The target is a flavodoxin-like domain-containing protein.

Target sequence: MMKNIVVYYSMTGNTESMAKKIASLVNAKCVSYDEVTVDDVLEYDNIVLGCPAMGSEELADEFKPLSDEILAKALGHKIFLFGSYGWGDGEWMRTWESDVKESGSTLGAAGLISNGDDSQIDSSELEAFVSAINA

Starting minibinder: DDVDFADFDFKALKRALEEIDSLDEVAEFIDKLLIDGEPRLSPKQRRFVQDMGRYVGELIDAADAGRMSAEAARREIRGIKKGLVALLRAVANN

The two are predicted to dock like this:
């Protein structure tokens, strides 16, 4: 059985709602970005990272250092990405996916995005995302 | 001061937007745009402005709860202003 961790940052609560839903569906430890160290995260098989689109469709400054260090140190891990956006068309997620691929880590599924909270997640996309984590 | 959103003068609206530096002022600008500027907005442009309004409301709630630093608010306002300027330019070219 793969060990799963969800690590998230949330400004408005939308990404937090997604994090809790995903963690429930994949039986993951769910922690805020400031409650965990990179070394702790790297002990898990599947690393699920959540961050909303901020500013002009960027990762939050609060989360980016943790994400960068995880990507720099991960070996043999699968990385999964999710987050909420308020406006725009998902550019931050496409950039973040590229960062994972350039790091040499395995991107385990297409990033899961929502224009709102967990209730706005496309159900077939959620099922595919969860299935990939559980695979 | 009292920019006429119904006349939709891009330069005047952009200038008014540039003077804004708080989330409450951004919300007010968006409300006026949705109410007074509505006849000029395409359905897609209206949805864009509505989405921004909802997001700004969520940011105001986060700020009221003490979850947002001044720097984070400034960053969000800057990003929202960029998006609104692009929208205003597009509407002017409708």

All structures and effects on binding described here are computed predictions, and none comes from a measurement at the bench.

## Variant 1: I80F

With I80F in the binder's helix 4, the modelled interface improves. The isoleucine only grazes target W87, whereas phenylalanine rests against it, probably because the larger, flat side chain reaches the indole more readily. This variant becomes the template, the best design so far, on which the next replacements are made.

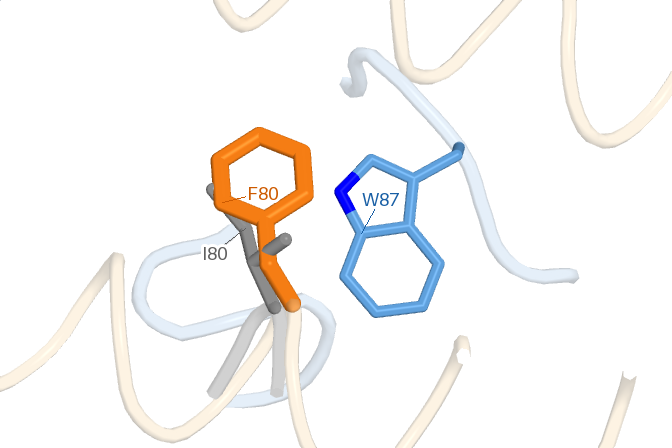
I80F beside target W87, with the old side chain in gray, the new one in orange and the target in blue. In every panel, a dashed line is a polar contact in that particular model; the text follows the consensus of the predictions, so the two can differ.

## Variant 2: Y55H

Y55H in helix 3 leaves the modelled interface essentially unchanged. Histidine lies against target G86 and W87 as tyrosine does, so a smaller ring seems sufficient here. Binder R75 adds packing against target D61, but the template stays as it is.

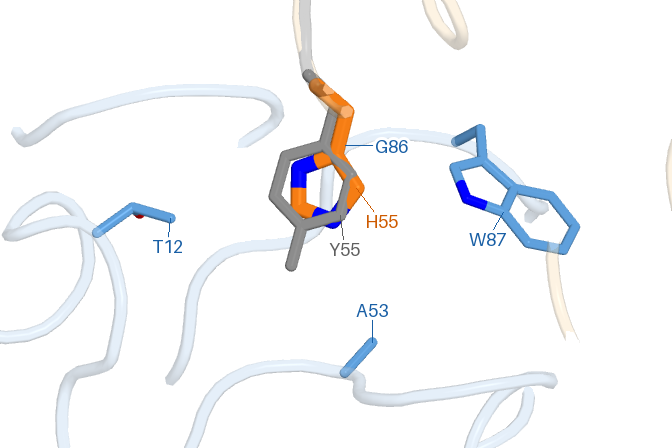
Y55H with target T12, A53, G86 and W87.

## Variant 3: M52F and Y55H

When M52F accompanies Y55H, the modelled interface deteriorates sharply. In the template, both helix 3 positions touch target W87; in the variant, neither can be placed reliably. Since Y55H alone is neutral, suspicion falls on the rigid phenylalanine, alone or in combination with the histidine.

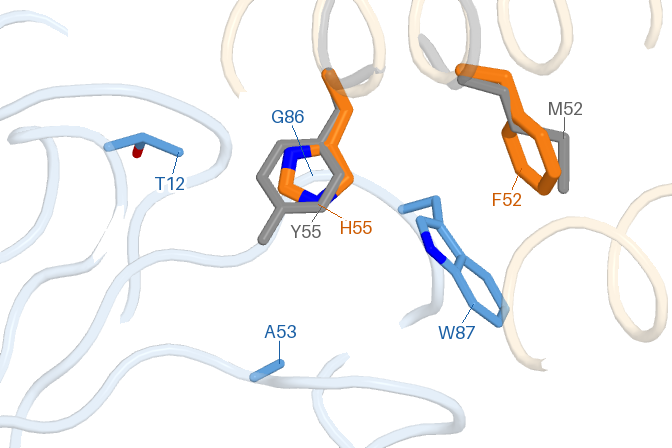
M52F and Y55H with target T12, A53, G86 and W87.

## Variant 4: Y55H and V56A

Pairing Y55H with V56A improves the modelled interface, and both enter the template. Binder H55 keeps the contacts with target G86 and W87, and binder D51 now also leans on W87. Comparison with variant 2 points to V56A, at least alongside histidine. Yet neither valine nor alanine makes a lasting target contact, so the effect may be indirect, perhaps through how helix 3 settles.

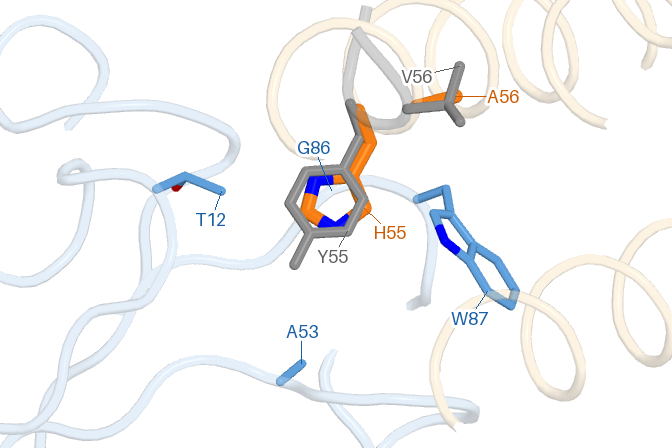
Y55H and V56A with target T12, A53, G86 and W87.

## Variant 5: A73Q

The modelled interface deteriorates with A73Q in helix 4, so alanine stays. Neither side chain consistently reaches the target, although binder D51 loses its packing against target W87. The contacts do not reveal how the two changes are linked.

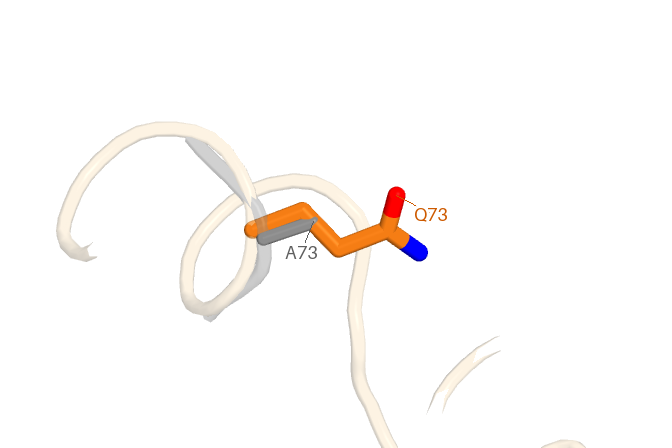
A73Q, with no target residue near enough to be drawn.

## Variant 6: F48W and R75K

F48W and R75K together make the modelled interface deteriorate, and neither is kept. In helix 3, tryptophan retains target W87 and extends to G88. In helix 4, arginine forms salt bridges with target E58 and D61 and a hydrogen bond to the backbone of target L59, while lysine holds only D61. The binder's own L59 also leaves target T12. Lysine's amine may be a poor substitute for the branched guanidinium, though the bulkier tryptophan could also contribute.

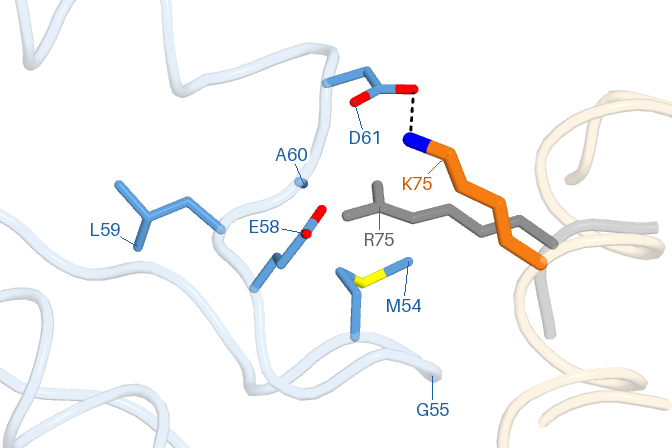
R75K with target M54, G55 and E58 through D61.

## Variant 7: R75V and F80M

With R75V and F80M, both in helix 4, the modelled interface deteriorates. Valine touches target M54 but gives up arginine's polar contacts, while methionine still meets target W87. Binder K82 gains a salt bridge to target E57, and binder L59 loses target T12. Removing a positive charge beside acidic residues is a plausible cost, but it cannot be separated from losing the ring at 80. The template is retained.

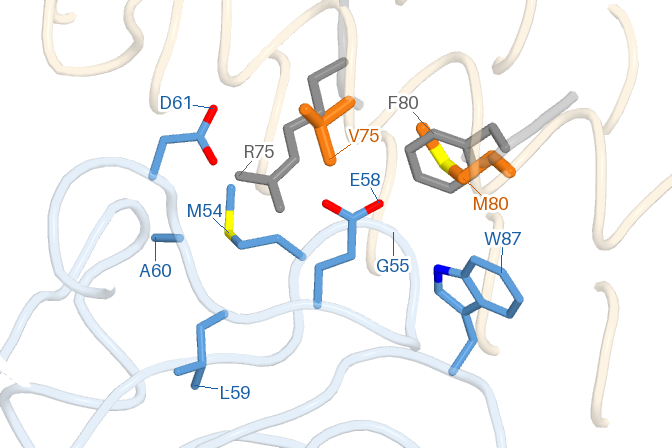
R75V and F80M with target residues including M54, E58, D61 and W87.

## Variant 8: L59F and K82M

Combining L59F and K82M causes a large deterioration of the modelled interface, and both are dropped. On helix 3, phenylalanine extends leucine's contact with target T12 to M11 and M54. On helix 4, methionine settles against target S56, which lysine only brushes. However, binder D51 and F80 both lose their packing against target W87, suggesting that the local gains come at the expense of the fit around the tryptophan.

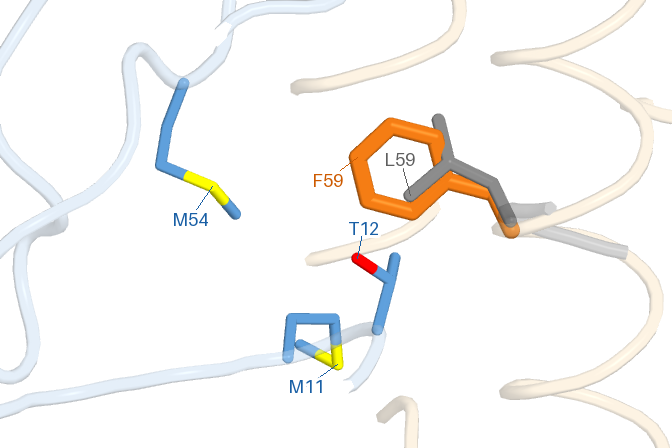
L59F with target M11, T12 and M54.

## Variant 9: R47K and D51N

The modelled interface improves with R47K and D51N in helix 3, and this pair is carried forward. Position 47 has no persistent target contact either way. Asparagine at 51 stays against target W87 but lacks aspartate's hydrogen bond to target N115. A neutral amide may sit more comfortably beside the indole, but the contacts offer no clear explanation, and either replacement could be responsible.

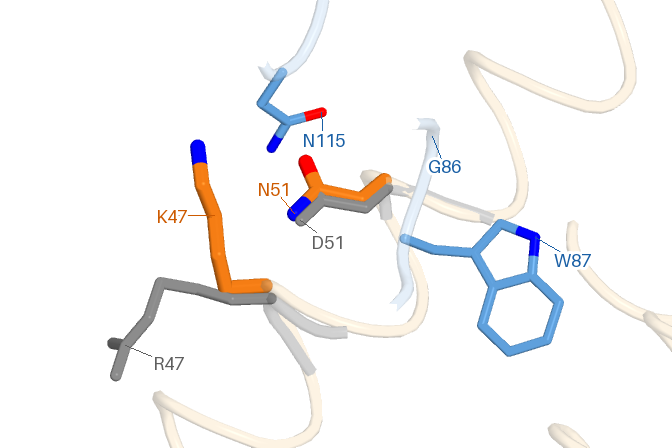
D51N and R47K with target G86, W87 and N115.

## Variant 10: F48Y and E76Q

After F48Y and E76Q, the modelled interface deteriorates severely, so the template stands. There, binder F48 touches target W87, while binder E76 lies against target M54 and hydrogen-bonds to the backbone of G55. The variant's placement is too uncertain to tell whether the added hydroxyl, the lost charge or both are at fault.

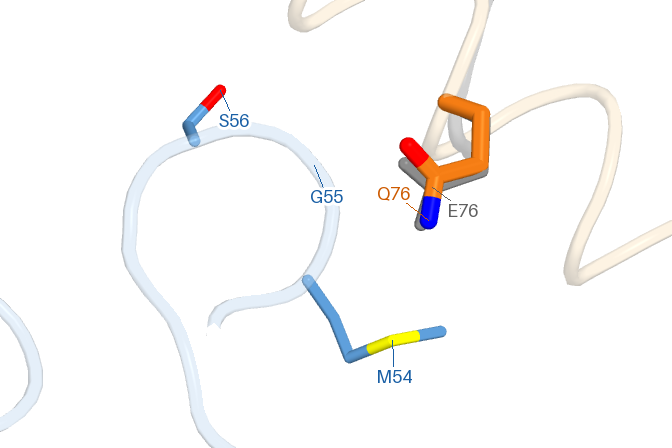
E76Q with target M54, G55 and S56.

## Variant 11: M52F

On its own, M52F makes the modelled interface deteriorate greatly and is discarded. Phenylalanine touches target W87 as methionine does, but binder F48, H55 and F80 all lose that contact. Flexible methionine apparently shares the indole with its neighbours, whereas a rigid ring crowds them out. This would also account for variant 3.

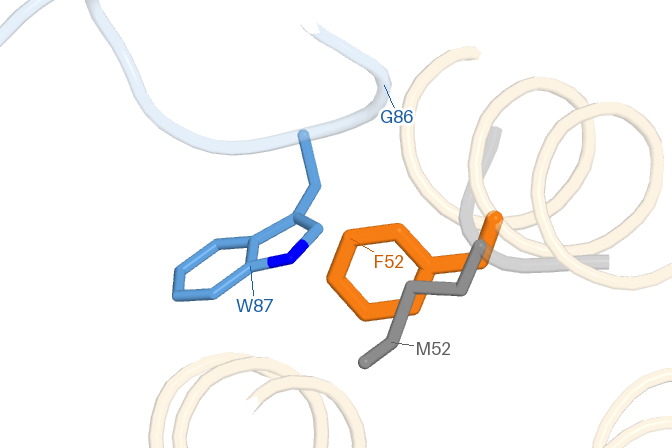
M52F with target G86 and W87.

## Variant 12: N51D and R67L

N51D with R67L brings a deterioration of the modelled interface, leaving the template in place. Aspartate recovers the hydrogen bond to target N115. In the binder's loop, leucine cannot reproduce arginine's hydrogen bond to the backbone of target M11 and hardly reaches that residue. Binder L59 and A62 also come away from target T12 and M11, respectively. Loss of a loop anchor could explain this, although the restored charge at 51 may matter too.

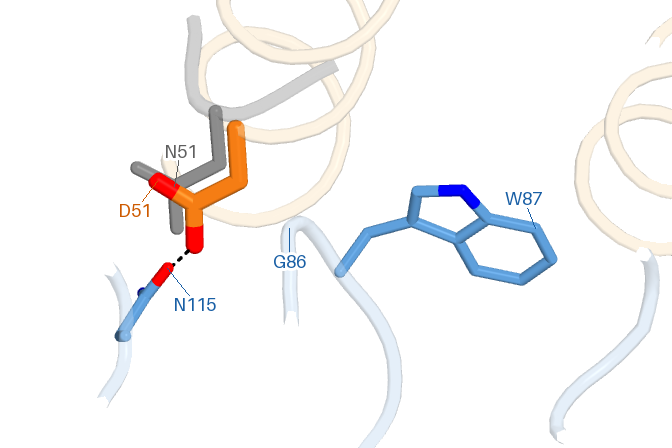
N51D with target G86, W87 and N115.

## Variant 13: F48R and R54H

The modelled interface deteriorates when helix 3 takes F48R and R54H, and neither is adopted. Arginine at 48 maintains packing with target W87 and adds a hydrogen bond to its backbone. Histidine at 54, probably too short, loses the bond to target N115, and binder L59 slips off target T12. The cost cannot be assigned to either replacement alone.

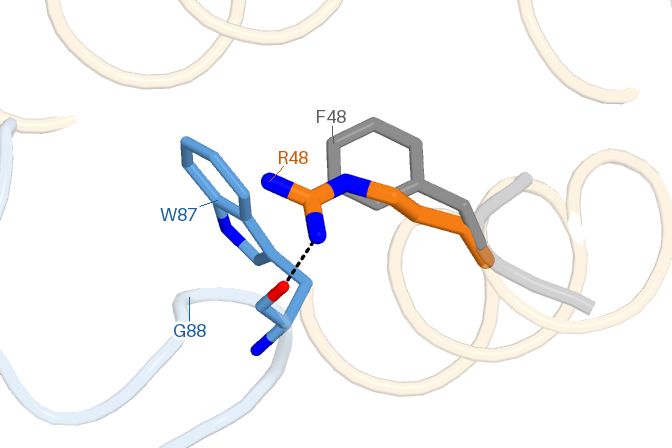
F48R with target W87 and G88.

## Variant 14: I35R

With I35R, the modelled interface holds about level. Neither residue at this helix 2 position engages the target steadily, which may be why so large a chemical change matters little. The template keeps isoleucine.

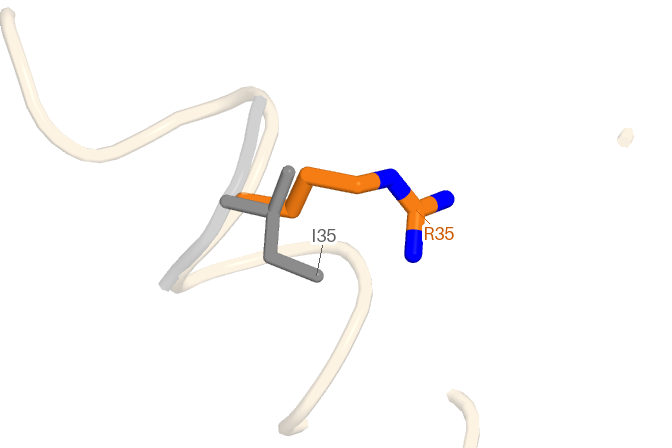
I35R, with no target residue within drawing range.

## Variant 15: R75Y

R75Y produces a steep deterioration of the modelled interface, so arginine remains. Tyrosine lies against target M54 and G55 and hydrogen-bonds to target E58, but the salt bridges to target E58 and D61 and the bond to the target L59 backbone disappear. As a lone replacement, it is the clearest sign that this acidic stretch prefers arginine's charge and reach to neutral packing.

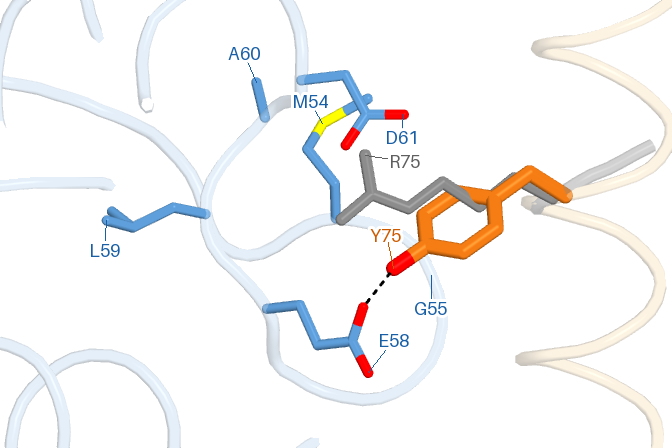
R75Y with target M54, G55 and E58 through D61.

## Variant 16: K44A and F48L

With K44A and F48L in helix 3, the modelled interface improves, and both join the template. Position 44 has no stable target contact before or after, and leucine takes over phenylalanine's contact with target W87. Binder R75 rearranges, leaving target E58 and the L59 backbone to lie against target M54 and D61 and form a salt bridge with E62. A smaller residue at 48 may let the binder settle differently, but K44A could share the credit.

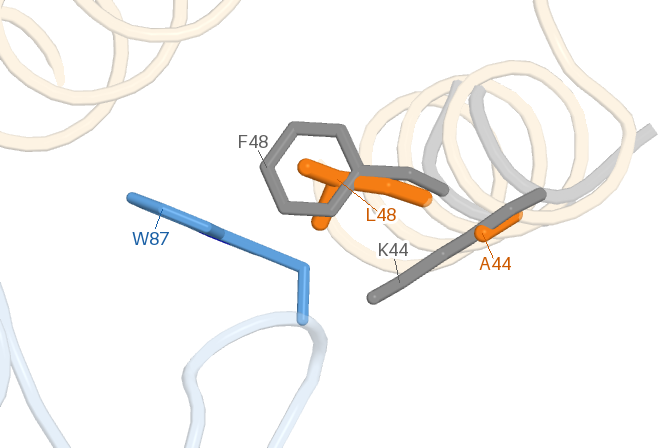
F48L and K44A with target W87.

## The best design and what the target favors

Variant 16 is the best overall, carrying K44A, R47K, F48L, D51N, Y55H, V56A and I80F. Its modelled interface is greatly improved over the start and is predicted with confidence.

Final sequence: DDVDFADFDFKALKRALEEIDSLDEVAEFIDKLLIDGEPRLSPAQRKLVQNMGRHAGELIDAADAGRMSAEAARREIRGFKKGLVALLRAVANN

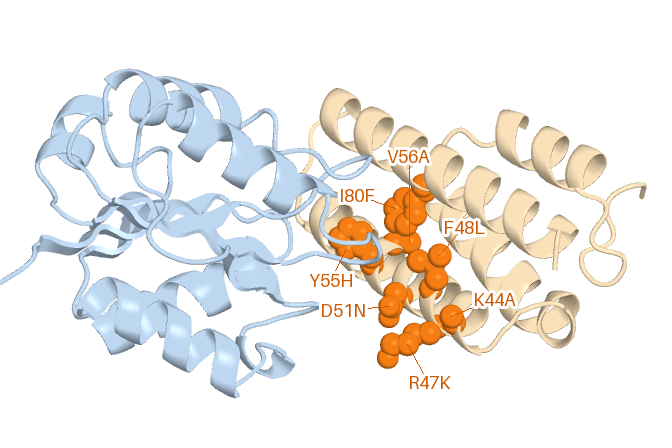
The final complex, with the target in pale blue, the binder in pale orange and side chains that differ from the start as orange spheres.

The predictions favor a snug, uncrowded pocket around target W87, formed by binder L48, N51, M52, H55 and F80. Position 80 does better with phenylalanine than isoleucine, 52 with flexible methionine than phenylalanine, and 55 accepts either ring tried. Beside H55, a small residue at 56 appears helpful.

At the target's acidic loop, they favor arginine at binder 75, paired with target D61 and E62. Nearby, binder E76 hydrogen-bonds to the backbone of target G55, and binder K82 to target S56. Target M11 and T12 are covered by binder E58, L59, A62 and M68. Long polar side chains supply further hydrogen bonds: binder R54 to target N115, binder E58 to target N14, and binder R67 to the target M11 backbone.

The predictions argue most directly against phenylalanine at 52 and tyrosine at 75. Paired replacements also suggest caution about other substitutes for R75, extra bulk at 59, and giving up R54, R67 or E76. New local contacts are not expected to help binding when they strip packing from target W87.